Client: My target is a SpoVT-AbrB domain-containing protein from Thermoprotei: MKEREVEAKRLVGKKQVRGKVYEYEYYTLPLNLYIPKSMVEKFGKKFMLQLDEDTGTITIKPSGG

The starting minibinder is: QSELERRYERRAGGLAVIMRPDGTIVIRPLEDAESERQREAAARFMRAIQKYIADDAPIDEEELRRIAEENPEMPELMRRGFQ

Folding the sequences together gives this model.
């Protein structure tokens, strides 16, 4: 098992729906993976990325805040 | 929260992404991907992340961008897949 800790970065995005622009907050990990704001609010910004080299499965677990 | 409500599972481009109630996210390739393109895209994505984790190397942002461009269904998962 290999693992690496990362910290989620807060960003503000824009979404256009039928010509109307909406702003929203989201978080990313260095994997270009978006996670919802509510997840960070509940579990914190720090996550542990875990690689199971036998199965190739990637697991991302909260590790604090 | 019931077992049925605790699981959020998305299928995108050959990947299964599962979010558990404790905040754990699991990403794995689908065994029953609909096309070879999807299977290859999933393998490329997994290799990029595995290298990032295992080798403590910079993430290959260009490879991730190319995967997303070739597989439109994957960016939705990578952008807002859990909201």
């Amino acid at each position: 098992m290999k693992e690496r800790e990362v910290e989620a970065k807060r960003l503000v995005g824009k979404k256009q729906v039928r010509g109307k622009v909406y702003e929203y907050e989201y978080y990313t990990l260095p994997l270009n993976l978006y996670i919802p704001k509510s997840m960070v609010e509940k579990f914190g910004k720090k996550f542990m990325l875990q690689l199971d080299e036998d199965t190739g499965t990637i697991t991302i677990k909260p590790s604090g805040g | 929260q019931s077992e049925l409500e605790r699981r959020y599972e998305r299928r995108a481009g050959g990947l299964a992404v599962i979010m558990r109630p404790d905040g754990t996210i699991v990403i794995r390739p689908l065994e029953d991907a609909e096309s070879e393109r999807q299977r290859e895209a999933a393998a490329r994505f997994m290799r990029a992340i595995q290298k990032y984790i295992a080798d403590d190397a910079p993430i290959d942002e260009e490879e991730l961008r190319r995967i997303a461009e070739e597989n439109p269904e994957m960016p939705e998962l990578m952008r807002r897949g859990f909201q």

Where do they meet?

Consultant: Binder Ile25 and Ile27 pair their backbones with target Ile60 and Ile58. The binder's first helix covers target Leu31, Leu49, Leu51 and Ile58, while its tail reaches target Leu33, Tyr34 and Pro36. All structures and outcomes here are computed predictions, untested by experiment.

Client: Taking that as the parent, what about the loop substitutions Ile59→Trp and Arg80→Ser? Ile59 grazes target Pro30; Arg80 has no stable contact.

Consultant: Predicted binding is essentially unchanged, so the parent stays. Trp59 lies against target Pro30 and Leu31 and hydrogen-bonds to Pro30's backbone, but binder Tyr52 loses Leu31, perhaps offsetting the gain.

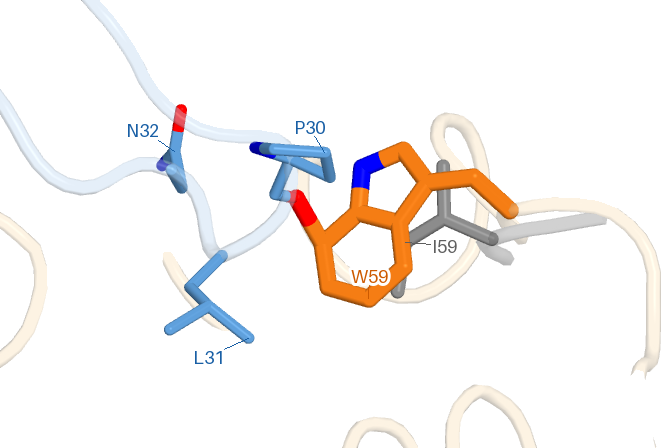
Ile59→Trp beside target Pro30, Leu31 and Asn32, with the old side chain gray, the new orange and target residues blue. These views use one predicted model apiece and draw its polar contacts as dashes; the text goes by what most predictions agree on, which may be fewer bonds.

Client: And Asp56→Gly with Gly81→Pro, also in loops? Asp56 forms a salt bridge with target Arg4; Gly81 has no regular partner.

Consultant: Predicted binding is improved, and this mutant becomes the parent. Gly56 hydrogen-bonds to Arg4 through its backbone. Pro81 rests on target Tyr26 and Tyr34 and hydrogen-bonds to target Tyr24, while binder Leu77 pairs backbones with Tyr34. Proline may stiffen the tail and suit those aromatic rings, though either substitution could be responsible.

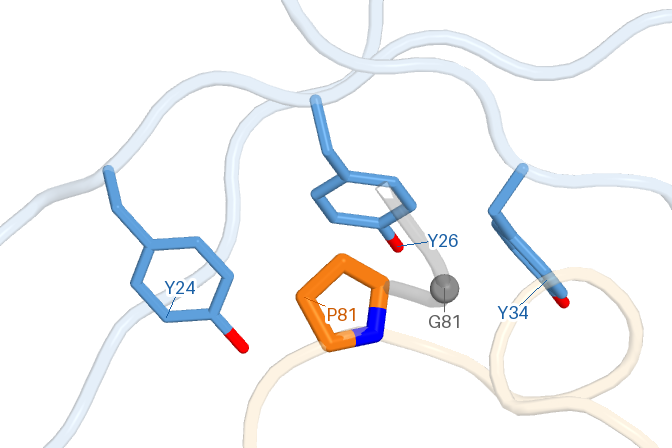
Gly81→Pro with target Tyr24, Tyr26 and Tyr34, the old binder overlaid on the new pose.

Client: What about Ile49→Trp and Tyr52→Asp in the first helix? Ile49 touches target Ile58; Tyr52 touches target Arg4, Val6, Leu31 and Leu49.

Consultant: The predicted effect is neutral, and the parent stands. Trp49 spans target Leu31, Leu33 and Ile58. Asp52 forms a salt bridge with Arg4 but gives up Val6 and Leu49, so gains and losses may cancel.

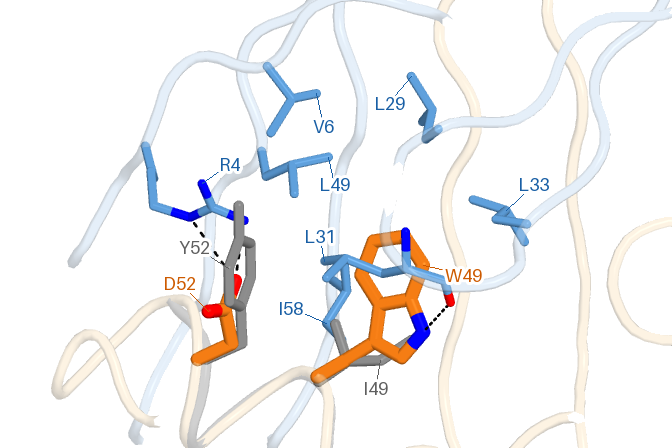
Ile49→Trp and Tyr52→Asp near target Arg4, Leu31, Leu33 and Ile58.

Client: Suppose Ile49→Val accompanies Tyr52→Asp instead, starting from those same contacts?

Consultant: Again predicted binding is about the same, and neither is kept. Val49 touches target Leu31 and Ile58; Asp52 retains only a backbone hydrogen bond to target Arg4. Both positions seem fairly tolerant.

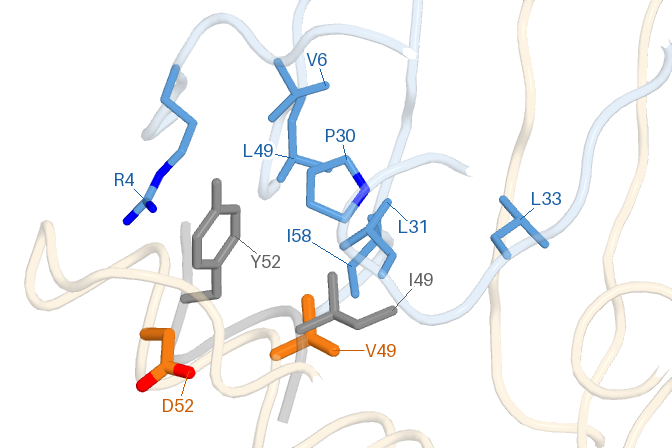
Ile49→Val and Tyr52→Asp near target Arg4, Val6, Leu31 and Ile58.

Client: How about Arg28→Trp and Met78→Lys? Strand residue Arg28 brushes target Thr57, and tail residue Met78 brushes target Asn32, Leu33 and Tyr34.

Consultant: Predicted binding is reduced. Trp28 adds no contact. Lys78 hydrogen-bonds to Asn32, but binder Leu77 loses its backbone pairing with Tyr34, which may matter more.

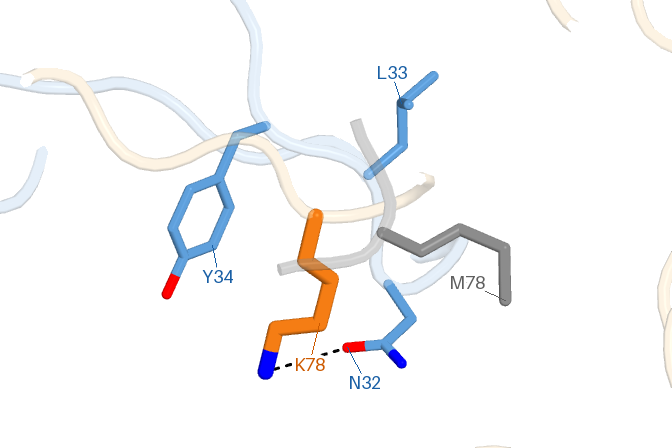
Met78→Lys beside target Asn32, Leu33 and Tyr34.

Client: And Gly23→Ile with Thr24→Gln in the strand? Gly23 skims target Met39, Phe43, Ile60 and Pro62; Thr24 skims target Thr59 through Pro62.

Consultant: The predicted effect is strongly negative, and the binder cannot be placed reliably. Glycine may allow a backbone shape that isoleucine resists, but there are no trustworthy contacts to support that.

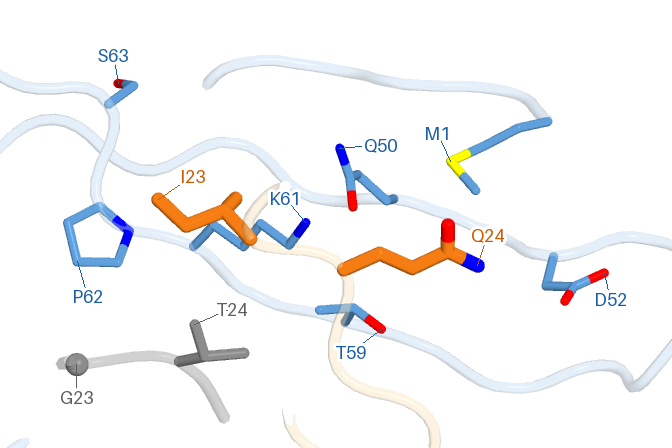
Gly23→Ile and Thr24→Gln overlaid on the parent's pose, near target Thr59, Lys61 and Pro62.

Client: What of Glu61→Ala and Arg80→Lys? Glu61, in the second helix, has no lasting contact; Arg80 now lies against target Tyr26 and Tyr34.

Consultant: This mutant improves predicted binding and becomes the parent. Lys80 keeps both tyrosines, and Ala61 just reaches target Asn32. A small, uncharged residue may fit better there, though the contacts explain little.

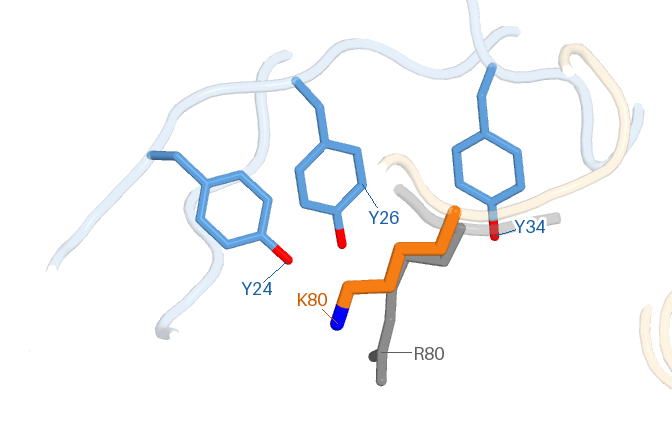
Arg80→Lys beside target Tyr24, Tyr26 and Tyr34.

Client: Then Ala54→Val with Lys80→Arg? Ala54, in the first helix, grazes target Lys2, Arg4 and Leu51; Lys80 sits on the two tyrosines.

Consultant: The predicted effect is negative. Val54 meets Lys2, but Arg80 leaves the tyrosines and binder Gln50 loses target Ile58. Those losses may outweigh the gain.

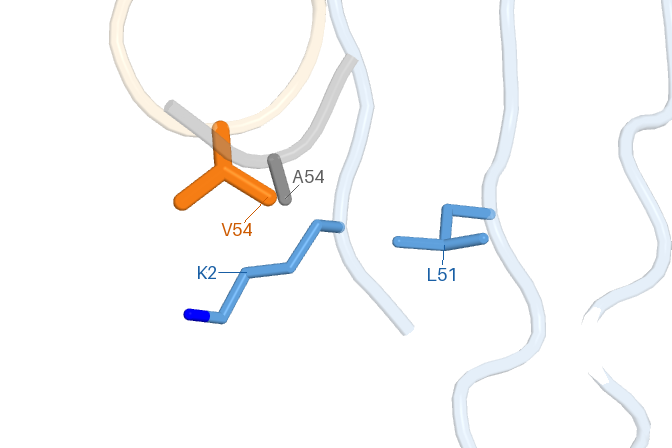
Ala54→Val beside target Lys2 and Leu51.

Client: What if Lys80→Arg comes with Ile59→Met? Ile59 currently touches target Leu31.

Consultant: Predicted binding is reduced here too. Met59 adds target Pro30, but Arg80 only brushes target Tyr34, and binder Gln50 and Ile53 both lose target Ile58. The helix may be less well seated.

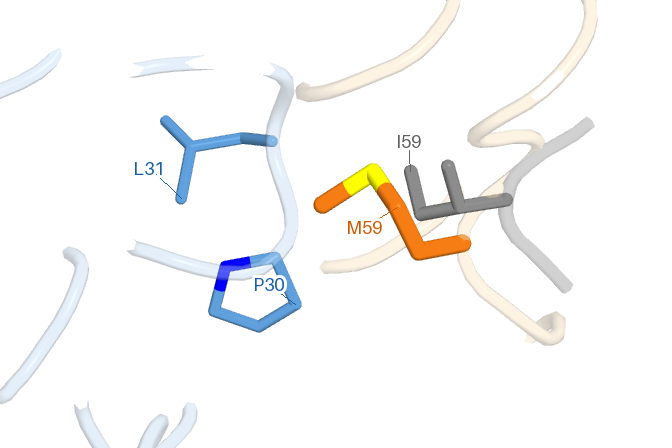
Ile59→Met with target Pro30 and Leu31, the old binder overlaid on the new pose.

Client: How do Ile27→Gly and Phe82→Trp fare? Ile27 pairs backbones with target Ile58; Phe82, in the tail, grazes target Lys15.

Consultant: Predicted binding is greatly reduced. The pairing survives, and Trp82 finds no stable partner, so the contacts hardly explain it. Glycine's flexibility could destabilize the strand.

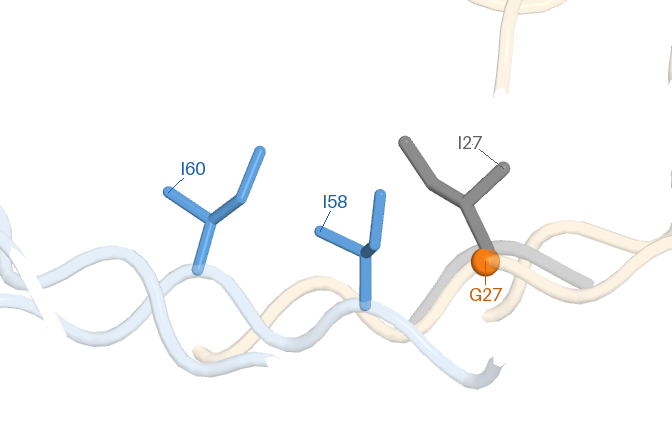
Ile27→Gly beside target Ile58 and Ile60.

Client: And Pro21→Glu with Ile25→Tyr? Loop residue Pro21 skims target Lys42 and Phe43; Ile25 nestles against target Met39 and Ile60.

Consultant: There is a large negative predicted effect. Glu21 just reaches Phe43. Tyr25 keeps Ile60 but trades Met39 for target Ile35, and the binder's tail loses its pairing with target Tyr34. The bulkier ring may disturb neighboring packing.

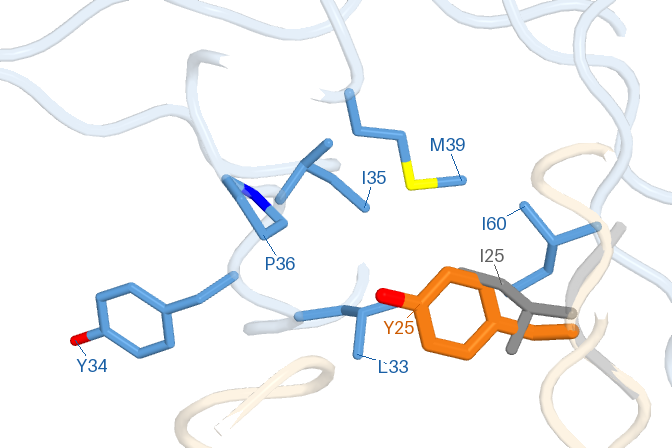
Ile25→Tyr among target Leu33, Ile35, Met39 and Ile60.

Client: What about Gln50→Leu and Arg79→Lys? Gln50 touches target Leu51, Gly56 and Ile58, hydrogen-bonding to that glycine's backbone; Arg79 brushes target Tyr34.

Consultant: This pair reduces predicted binding. Lys79 still brushes Tyr34. Leu50 touches target Lys2 and Leu51, but its side chain cannot make the hydrogen bond, a plausible cost.

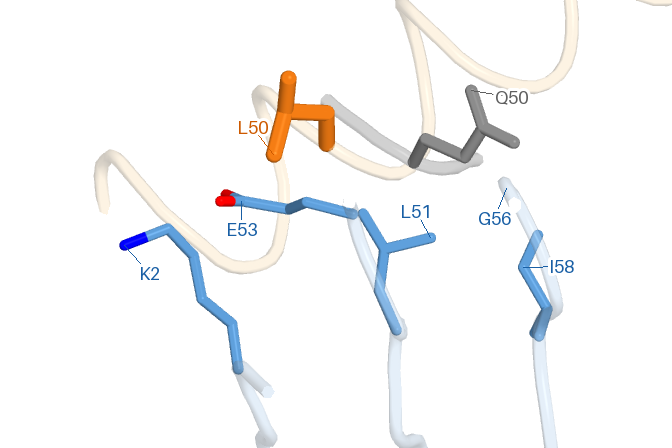
Gln50→Leu near target Lys2, Leu51, Gly56 and Ile58.

Client: And Pro29→Tyr with Lys80→Arg? Pro29, in the strand, has no consistent contact; Lys80 still rests on target Tyr26 and Tyr34.

Consultant: The predicted effect is positive, making this the parent. Arg80 holds both tyrosines this time, Tyr29 meets target Gly56, and binder Arg28 and Phe45 gain target Thr57 and Asn32, respectively. Replacing proline may let the strand lie closer, though that substitution is never tested alone.

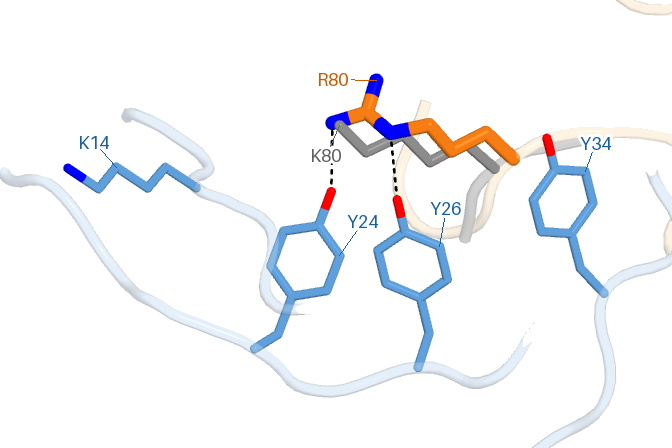
Lys80→Arg beside target Lys14, Tyr24, Tyr26 and Tyr34.

Client: What do Ile53→Ser and Leu64→Ser do in the helices? Ile53 contacts target Lys2, Glu3, Leu49, Gln50, Leu51 and Ile58; Leu64 contacts target Asn32.

Consultant: They sharply reduce predicted binding. Ser53 keeps only a backbone hydrogen bond to target Arg4, and Ser64 scarcely reaches the target. Serine is probably too small and polar to replace the lost packing.

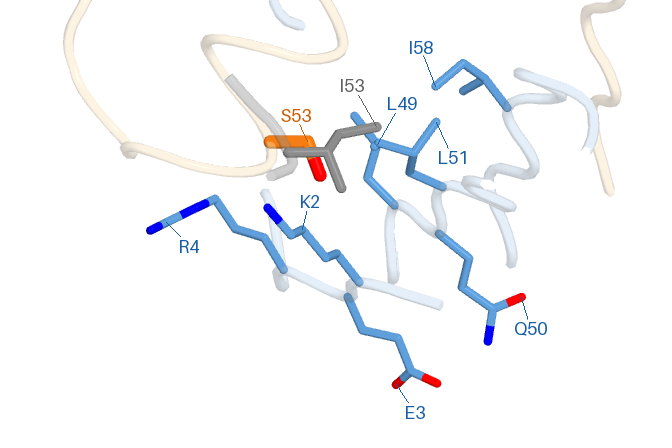
Ile53→Ser among target Lys2, Arg4, Leu49, Leu51 and Ile58.

Client: How about Ile25→Val and Ile27→Asp, at the residues paired with target Ile60 and Ile58?

Consultant: Predicted binding is greatly reduced, with no dependable arrangement of the complex. Valine offers less hydrophobic surface, and aspartate is charged and poorly suited to strands; either could contribute.

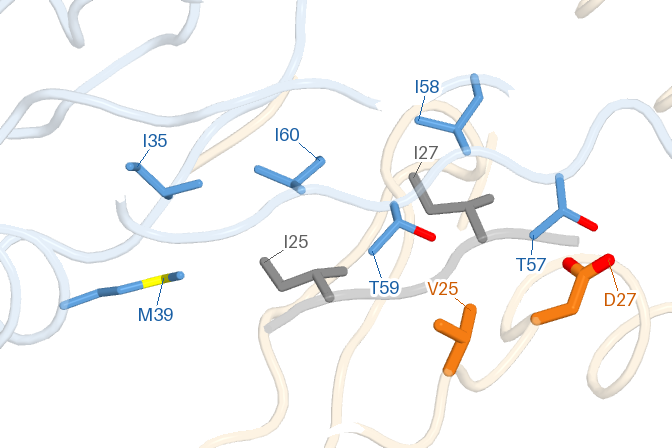
Ile25→Val and Ile27→Asp overlaid on the parent's pose, near target Met39, Ile58 and Ile60.

Client: And Gln50→Arg with Ala61→Glu? Gln50 touches target Leu51 and Ile58 and bonds to target Gly56; Ala61's backbone now hydrogen-bonds to target Asn32.

Consultant: The predicted effect is strongly negative. Arg50 keeps only Leu51, and Glu61 disengages. Losing both hydrogen bonds is a likely reason, consistent with the earlier mutants at these positions.

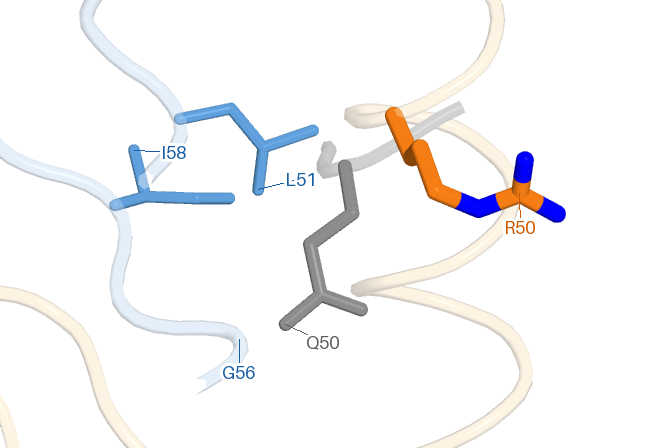
Gln50→Arg beside target Leu51, Gly56 and Ile58.

Client: What about Leu4→Gln and Pro81→Leu? Leu4, in a loop, has no stable contact; Pro81 lies against target Tyr26 and Tyr34.

Consultant: Predicted binding is much reduced. Neither new residue holds the target, and binder Phe45, Ala61 and Leu64 lose target Asn32. Proline's shape probably matters, although an effect of Gln4 cannot be excluded.

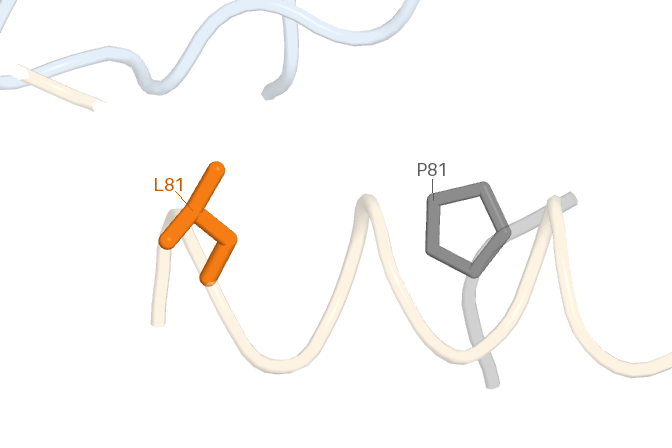
Pro81→Leu, the old binder overlaid on the new pose, with no target residue close enough to draw.

Client: Which design comes out best?

Consultant: The current parent, with predicted binding greatly improved over the start. It carries Pro29→Tyr, Asp56→Gly, Glu61→Ala and Gly81→Pro, with Arg80 restored: QSELERRYERRAGGLAVIMRPDGTIVIRYLEDAESERQREAAARFMRAIQKYIADGAPIDAEELRRIAEENPEMPELMRRPFQ

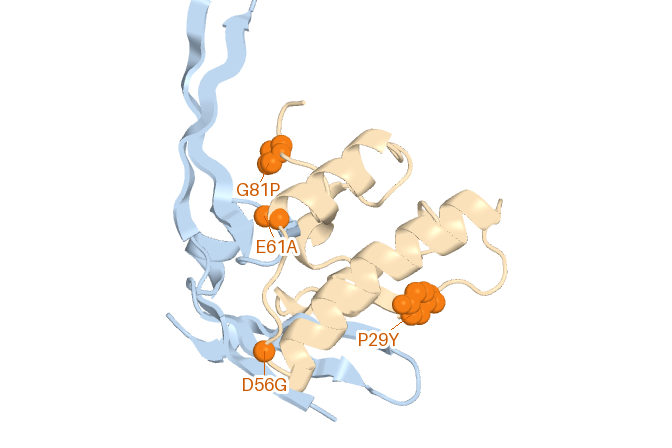
The final complex, target pale blue and binder pale orange, with side chains that differ from the start as orange spheres.

Client: So what does this target want from a binder?

Consultant: The substitutions come in pairs, so individual roles are inferred, but the predictions favor three anchors. One is a strand paired with target Ile58 and Ile60, with isoleucines at binder positions 25 and 27, flanked by Gly23, Thr24 and Tyr29. Another is a helix that sets hydrophobic Ile53 against target Leu49, Leu51 and Ile58, while binder Gln50 hydrogen-bonds to target Gly56. The third is a tail with Leu77 paired to target Tyr34, and Pro81 plus arginine or lysine at 80 against target Tyr26 and Tyr34.

They also favor small, uncharged residues at binder positions 56 and 61, and tolerate variety at 49 and 52. They argue against glycine or aspartate at 27, a bulky ring at 25, serines at 53 and 64, and replacing binder Gln50 or Pro81.